Mutational analysis of a minibinder directed at a DUF982 protein

The target was a DUF982 domain-containing protein from Mesorhizobium, with the sequence: MENNRFETPVTVKSATAGPNQLLRSAREASDYLLNSWPGKRSPKHREALQACHDALAGDKPAMNARRAFIAAAREVNVFVSDKAPA

The starting minibinder had the sequence: SALERAIRKLWRELSDDALRVIRSYGIDPEEDENATLKLSEENGKLRVTVTIYRGKKGEEPEILEELVFRSQRSIEEILNQ

Modelled complex:
């Protein structure tokens, strides 16, 4: 069962000095939302976190979590890319 | 019993995620009343609801966040292992 893995990773800014971070699954996205998130936790942050855990429960596709995560990441300017790295 | 062990196993898995949320708000789950966990069951799967409050001393608390975590496996699946 691979419903928590993203078909294409999401690249976001690192919370620490260093290279951008690659998130390959709903678990990794959830960890980022909880441990590395800048600023206030908006409704989009909550929606992304809930979607990640719905995917981990097998209740919804990982694609839903990926889409919700990207929307939240754009809102707080940590989104870099939704394309596979070169 | 086998049922009790299955519930405890699923509870441990779900509570880890719930506790991580609570701690990410800077709340100590052992000392602070600003977070609650509620266990329930839905369609044979365990469910944990985390509620995060913001409150002042002597004031009614306000809900900051509410999240639901569901087990991937049902209780029945655990019992059949």
């Amino acid at each position: 069962m691979e419903n928590n893995r993203f078909e294409t990773p999401v690249t976001v800014k690192s919370a620490t000095a260093g290279p951008n971070q690659l998130l390959r699954s709903a678990r990794e996205a959830s960890d980022y939302l909880l441990n590395s998130w800048p600023g206030k936790r908006s409704p989009k942050h909550r929606e992304a976190l809930q979607a990640c855990h719905d995917a981990l429960a097998g209740d919804k596709p990982a694609m839903n979590a990926r889409r919700a995560f990207i929307a939240a990441a754009r809102e707080v300017n940590v989104f870099v890319s939704d394309k596979a790295p070169a | 019993s086998a049922l009790e062990r299955a519930i405890r196993k699923l509870w441990r898995e779900l509570s880890d995620d719930a506790l991580r949320v609570i701690r990410s708000y800077g709340i100590d789950p052992e000392e602070d009343e600003n977070a609650t966990l509620k266990l329930s069951e839905e369609n044979g799967k365990l469910r944990v609801t985390v509620t995060i409050y913001r409150g002042k001393k002597g004031e009614e608390p306000e809900i900051l966040e509410e999240l639901v975590f569901r087990s991937q496996r049902s209780i029945e699946e655990i019992l059949n292992q």

None of the binders was made or assayed, and all structures and effects on binding are computed predictions.

The first candidate combined Ser24 to Tyr, Val68 to Ser and Ser71 to Arg. Ser24, in the binder's first helix, lay against target Leu34 and hydrogen-bonded to target Arg41. Val68, in the third strand, made a backbone hydrogen bond to target Gln50, and the loop residue Ser71 grazed target Ala57. Compared with the starting design, which served as the baseline, these mutations were predicted to reduce affinity greatly. No reliable bound arrangement emerged, and the loss could not be assigned to any single mutation.

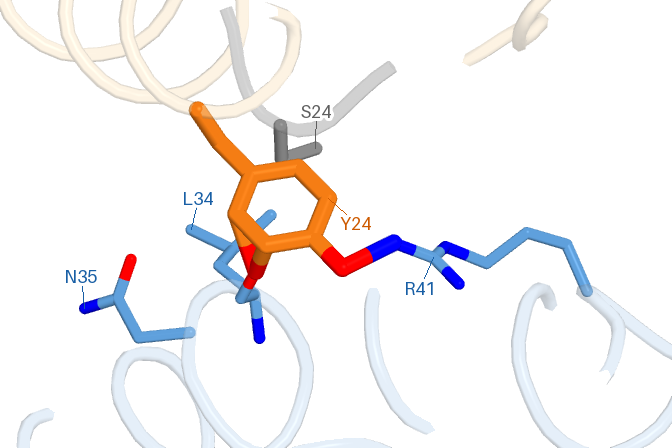
Binder Ser24 to Tyr, with the old side chain in gray, the new one in orange, and target Leu34, Asn35 and Arg41 in blue. Throughout, dashed lines are the polar contacts of just the one model drawn; the text counts only contacts that most of the models share.

The next candidate carried Val68 to Tyr, Phe69 to Leu and Gln72 to Lys. Val68 held target Gln50 through its backbone, its strand neighbor Phe69 rested on target His53, and Gln72, in the following loop, met target Ala57. When these mutations were introduced, predicted binding improved, and the candidate became the baseline. Tyr68 kept the backbone bond and also lay against Gln50, while Leu69 and Lys72 retained their predecessors' partners. The added aromatic surface may have helped, although its contribution was not isolated.

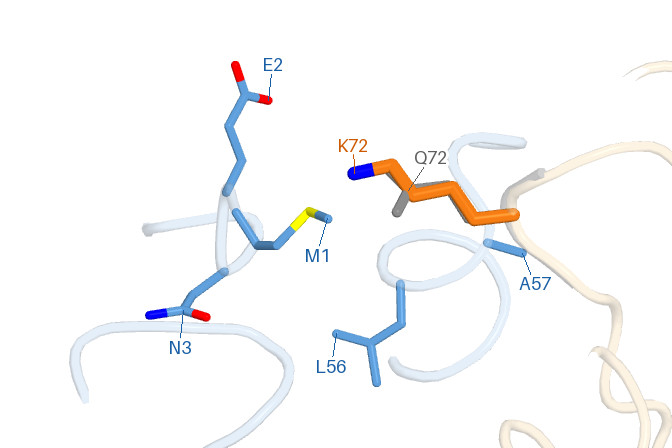
Binder Gln72 to Lys, shown with target Met1, Glu2, Asn3, Leu56 and Ala57.

Asp17 to Tyr, Arg20 to Tyr and Glu65 to Trp were then applied together. In the first helix, Asp17 formed a salt bridge with target Arg27 and touched target His53, while Arg20 sat near the like charge of Arg27. Glu65, in the third strand, lay against target Arg46 in a salt bridge. Of the two designs, the better predicted binder was the baseline. Tyr17 hydrogen-bonded to target Ser30 and His53, Tyr20 engaged target Leu34 and Asn35, and Trp65 covered target Arg46 and Leu49. Target Arg41 lost a hydrogen bond to binder Ser24 and gained one to the backbone of binder Tyr25. The new contacts apparently did not repay the lost salt bridges.

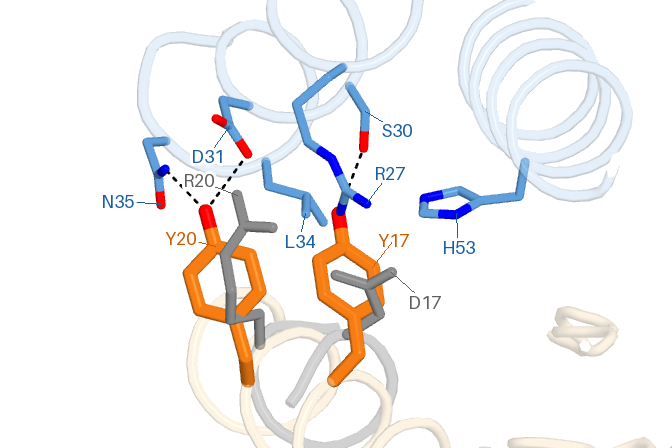
Binder Asp17 to Tyr and Arg20 to Tyr, with target Arg27, Ser30, Asp31, Leu34, Asn35 and His53.

Asp17 to Leu changed only the helix residue that paired with target Arg27 and touched target His53. Computed binding by this candidate trailed far behind that of the baseline. Leu17 still reached His53, but the salt bridge was gone. Because leucine has a similar branched shape and no charge, the result suggested that the carboxylate was the valuable feature.

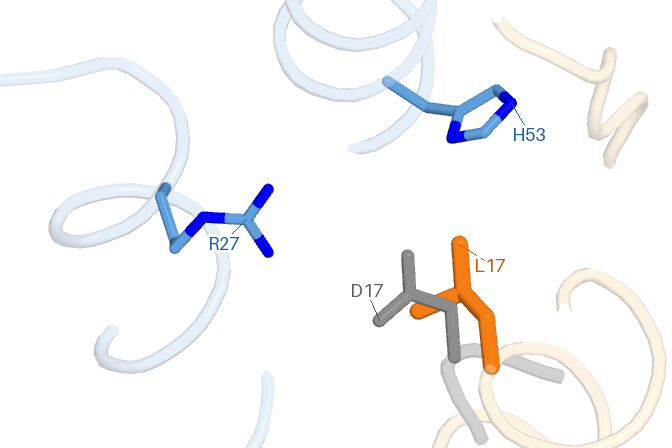
Binder Asp17 to Leu beside target Arg27 and His53.

Another candidate joined Asp17 to Phe with Ile27 to Pro and Arg70 to Glu. Asp17 paired with target Arg27, the loop residue Ile27 had no lasting target contact, and Arg70, in the third strand, formed salt bridges with target Asp54 and Asp59. The set was predicted to lower affinity sharply relative to the baseline. The binder could not be placed with confidence. Removing one charge and reversing another plausibly spoiled the electrostatic match, though proline might also have disturbed the loop.

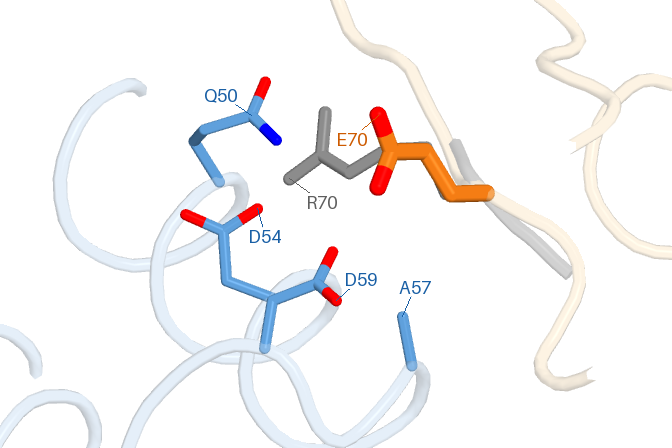
Binder Arg70 to Glu, overlaid on the baseline pose, with target Gln50, Asp54, Ala57 and Asp59.

Ser71 to Tyr altered a loop residue that only brushed target Ala57. With this mutation in place, predicted binding was severely impaired relative to the baseline, and no dependable complex was obtained. The slight original contact did not explain so large an effect, although the loop may have lacked room for a ring.

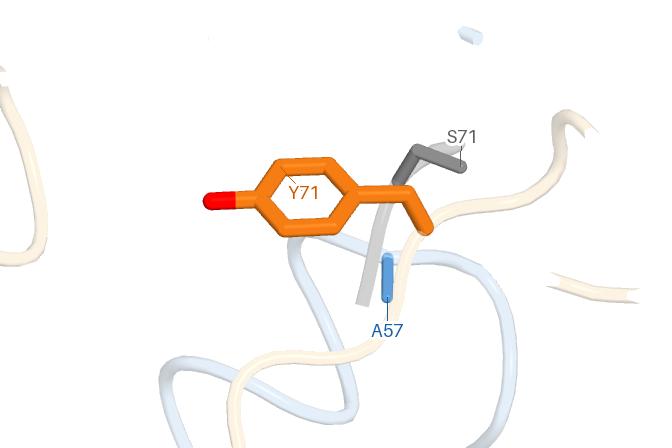
Binder Ser71 to Tyr near target Ala57.

Arg70 to Lys exchanged one basic side chain for another at the strand position bridging target Asp54 and Asp59. Neither the candidate nor the baseline was clearly the better predicted binder, and arginine was retained. Lys70 formed a salt bridge with Asp59 alone, suggesting that a positive charge at this acidic patch mattered more than reaching both aspartates.

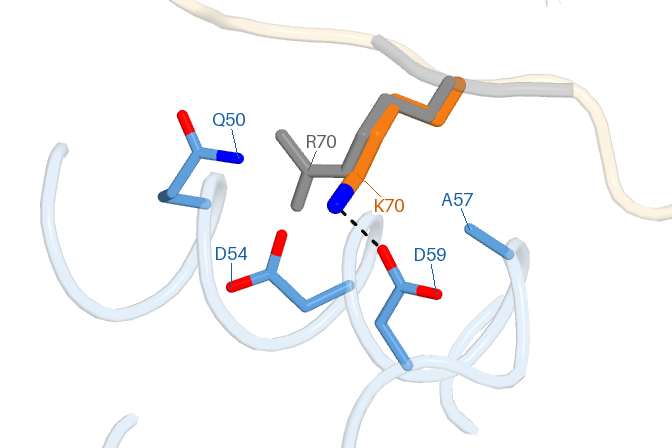
Binder Arg70 to Lys, with target Gln50, Asp54, Ala57 and Asp59.

Leu67 to Ala shortened a third-strand side chain that nestled against target Leu49 and Gln50. Modelled binding fell far short of that of the baseline, and the binder's position became uncertain. A methyl group probably could not fill the space occupied by leucine, leaving less nonpolar surface buried between the strand and the target helix.

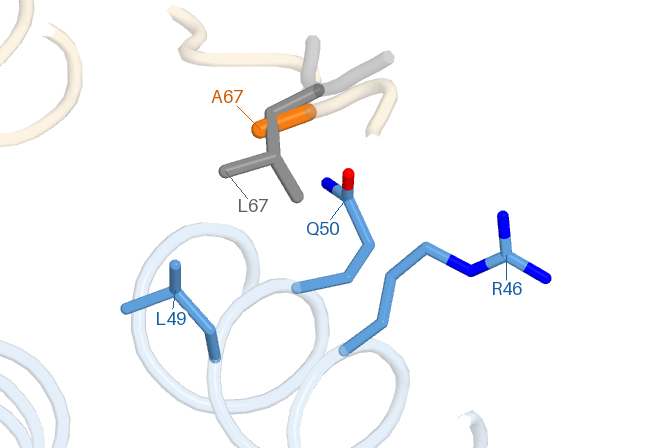
Binder Leu67 to Ala alongside target Arg46, Leu49 and Gln50.

Glu66 to Arg, Tyr68 to Glu and Leu69 to Val were combined along the same strand. Glu66 had marginal contact with target Arg46 and Gln50, Tyr68 engaged Gln50, and Leu69 rested on target His53. Together they were predicted to weaken affinity greatly compared with the baseline. No trustworthy arrangement was found. Poorer packing against Gln50 and His53 was one possible cause, but it could not be separated from the altered charges.

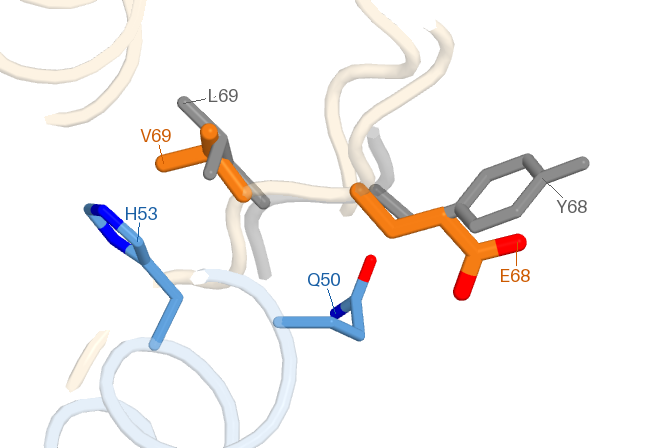
Binder Tyr68 to Glu and Leu69 to Val, with target Gln50 and His53.

Leu69 to Pro replaced only the strand residue lying on target His53. Its introduction brought a large predicted impairment relative to the baseline, with no well-defined complex. Proline lacks a backbone amide hydrogen and restricts the chain's geometry, so it may have distorted a strand that presented several interface residues.

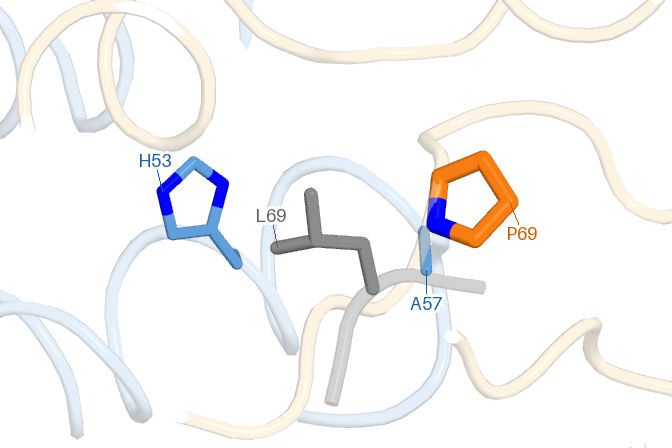
Binder Leu69 to Pro, superimposed on the baseline pose, with target His53 and Ala57.

Tyr25 to Gln changed a first-helix residue that leaned on target Arg41. Of the pair, the baseline was predicted to be much the better binder. Gln25 scarcely reached Arg41. An aromatic ring offers arginine a broad, flat face, which a flexible amide side chain probably could not replace.

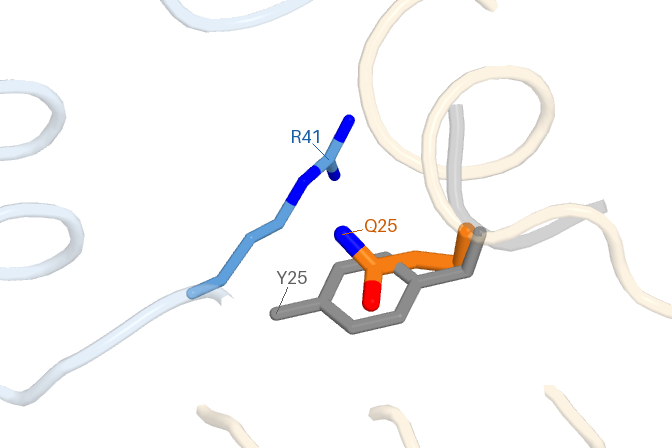
Binder Tyr25 to Gln next to target Arg41.

The following candidate contained Arg20 to Asp, Lys45 to Arg and Leu69 to Arg. Arg20 lay near target Arg27, and Leu69 touched target His53. Lys45, in the second strand, hydrogen-bonded to the backbone of target Ala57 and formed a salt bridge with target Asp59. Predicted binding lagged far behind that of the baseline, and the binding mode was unresolved. Any relief of repulsion from Arg27 seemed to be outweighed, perhaps because Asp20 approached target Asp31 or because Arg69 put a long, charged side chain at a packing site.

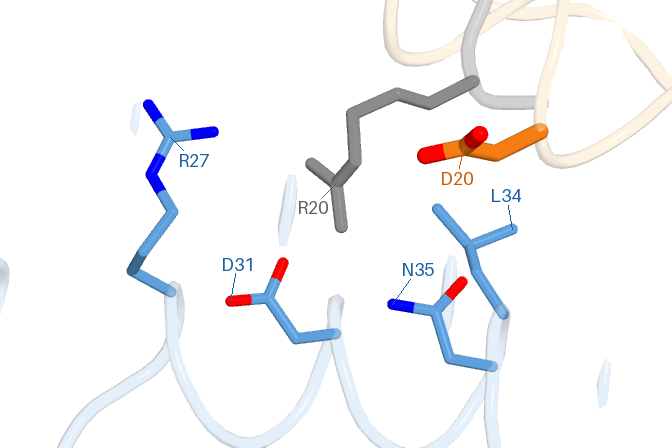
Binder Arg20 to Asp, laid over the baseline pose, with target Arg27, Asp31, Leu34 and Asn35.

Tyr25 to Ile substituted a branched aliphatic side chain for the ring against target Arg41. Compared with the baseline, it was predicted to reduce affinity severely, and no reliable placement resulted. Taken with the glutamine candidate, this implied that the position needed the reach or flat face of an aromatic residue, and that hydrophobicity alone was insufficient.

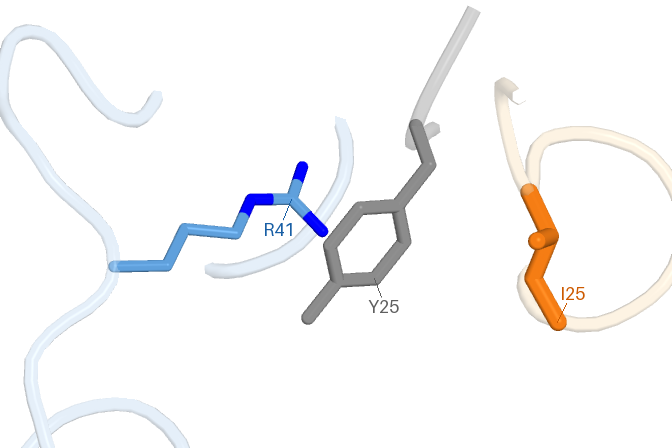
Binder Tyr25 to Ile, overlaid on the baseline pose, with target Arg41.

Asp17 to Tyr was next examined alone, replacing the binder's contact with target Arg27 and His53. Once it was introduced, computed binding was far poorer than that of the baseline. Tyr17 hydrogen-bonded to target Ser30 and lay against target Leu34, and binder Arg70 gained a backbone hydrogen bond to His53. As with leucine, the missing salt bridge was the likely cause. The milder loss when Arg20 to Tyr and Glu65 to Trp accompanied this mutation suggested that one or both had partly compensated.

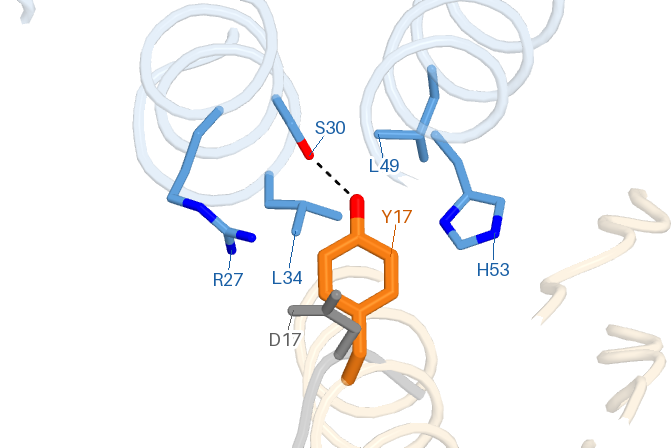
Binder Asp17 to Tyr among target Arg27, Ser30, Leu34, Leu49 and His53.

Ser24 to Glu, Tyr25 to Gln and Leu69 to Ser were then combined. Ser24 and Tyr25 both contacted target Arg41, Ser24 also touched target Leu34, and Leu69 met target His53. The stronger predicted binder, by a wide margin, was the baseline. The candidate had no convincing position on the target. Tyr25 to Gln had been damaging alone and might have sufficed here, leaving the effects of its companions unknown.

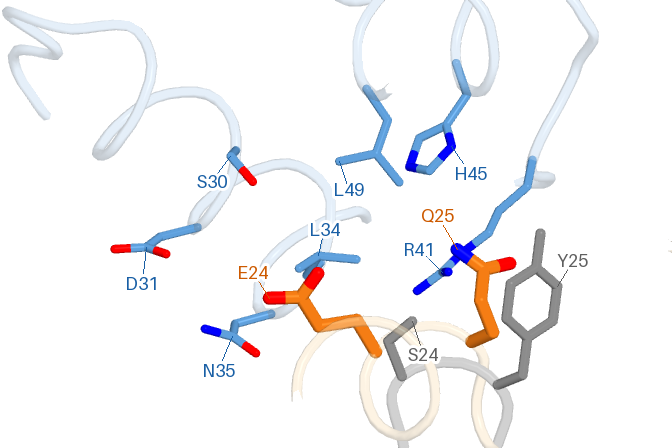
Binder Ser24 to Glu and Tyr25 to Gln, superimposed on the baseline pose, with target residues including Leu34, Arg41, His45 and Leu49.

A further candidate carried Asp17 to Tyr, Glu65 to Ile and Leu67 to Glu. Asp17 and Glu65 formed salt bridges with target Arg27 and Arg46, respectively, and Leu67 sat against target Leu49 and Gln50. Its predicted binding fell well below that of the baseline, by a large margin, and its contacts could not be established. Both salt bridges had been removed and a charge placed at a nonpolar contact, any of which could have contributed.

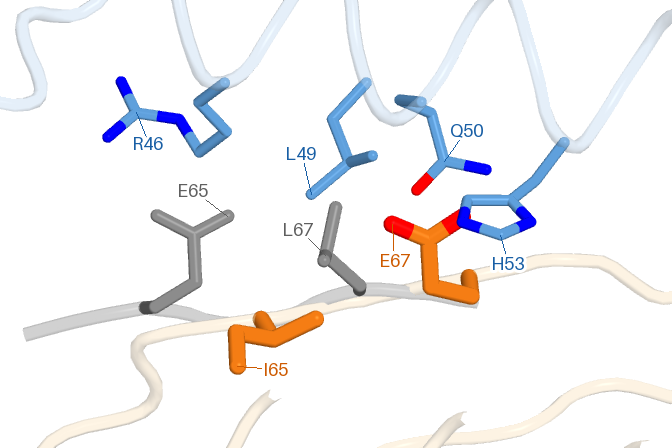
Binder Leu67 to Glu and Glu65 to Ile, laid over the baseline pose, with target Arg46, Leu49, Gln50 and His53.

Ser24 to Tyr, Leu67 to Tyr and Lys72 to Phe placed rings across the interface. Ser24 had contacted target Leu34 and Arg41, Leu67 target Leu49 and Gln50, and Lys72 target Ala57. The combination was predicted to diminish affinity greatly relative to the baseline. No credible complex emerged. Crowding at closely fitted sites was a possible reason, although none of these mutations was examined alone.

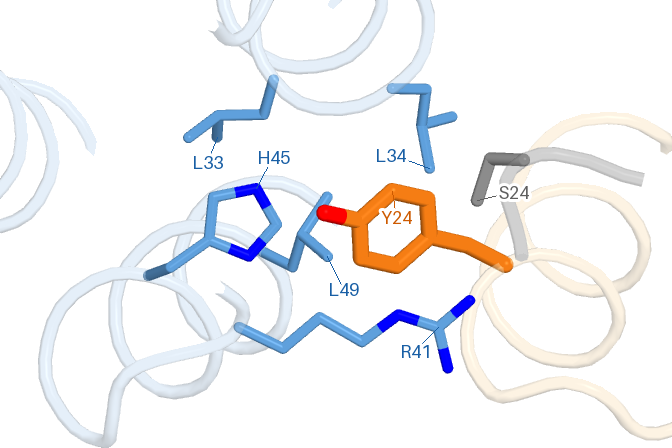
Binder Ser24 to Tyr, with target Leu33, Leu34, Arg41, His45 and Leu49.

Tyr25 to Trp enlarged the first-helix ring resting on target Arg41. When it was introduced, predicted binding improved, and this candidate became the baseline. Trp25 kept the Arg41 contact, extended to target Arg46 and Leu49, and hydrogen-bonded to target His45. The indole probably suited the site because it preserved the aromatic face that glutamine and isoleucine lacked, while providing more surface and a ring nitrogen able to donate a hydrogen bond.

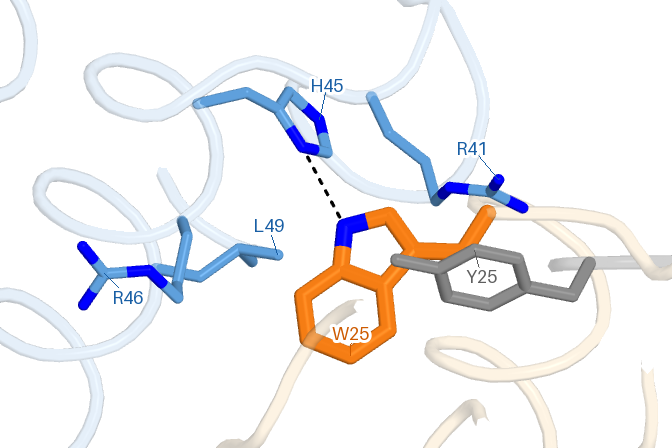
Binder Tyr25 to Trp, with target Arg41, His45, Arg46 and Leu49.

Arg20 to Ser, Lys45 to Met and Lys72 to Trp were applied to this baseline. Here Arg20, although still near target Arg27, formed a salt bridge with target Asp31, touched target Leu34 and hydrogen-bonded to target Asn35. Lys45 engaged target Asp59 and the backbone of target Ala57, and Lys72 lay against Ala57. Of the two designs, the baseline was by far the better predicted binder. The candidate could not be positioned reliably, possibly because serine and methionine could not maintain the salt bridges, though the bulk of Trp72 might also have interfered.

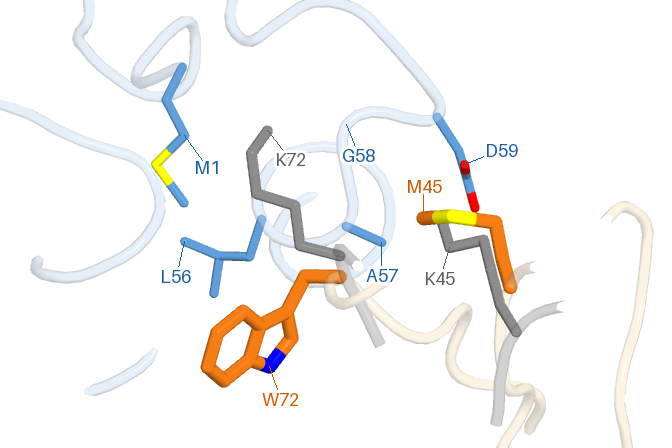
Binder Lys72 to Trp and Lys45 to Met, overlaid on the baseline pose, with target Met1, Leu56, Ala57, Gly58 and Asp59.

The best design overall carried Tyr25 to Trp, Val68 to Tyr, Phe69 to Leu and Gln72 to Lys. It was predicted to bind far better than the starting design, through a confidently modelled interface, and had the sequence: SALERAIRKLWRELSDDALRVIRSWGIDPEEDENATLKLSEENGKLRVTVTIYRGKKGEEPEILEELYLRSKRSIEEILNQ

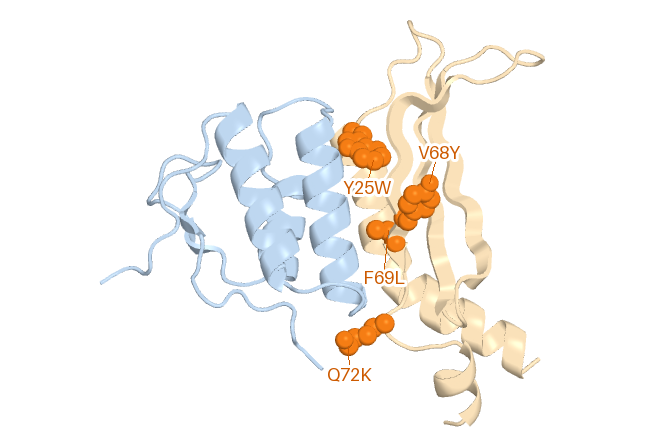
The whole final complex, with the target in pale blue, the binder in pale orange and the side chains that differ from the start as orange spheres.

Taken together, the predictions favored a binder whose first helix and third strand combined close packing with complementary charges. In the helix, they favored an acidic residue at position 17 opposite target Arg27, and a large aromatic at position 25, where tryptophan fitted among target Arg41, His45, Arg46 and Leu49. Binder Arg20, Val21 and the small Ser24 covered target Leu34. In the strand, they favored leucine at position 67 against target Leu49 and Gln50, and either arginine or lysine at position 70 near target Asp54 and Asp59. Binder Tyr68, Leu69 and Lys72, lying on target Gln50, His53 and Ala57 respectively, were supported as a group. Binder Lys45 and Glu65 retained salt bridges to target Asp59 and Arg46, although neither was varied alone.

The predictions disfavored removing the charge at binder position 17, losing the ring at 25, shortening the side chain at 67, and introducing proline at 69 or tyrosine at 71. Added bulk was most clearly favored where it extended an existing aromatic contact, and new contacts did not make up for the loss of the salt bridge to target Arg27.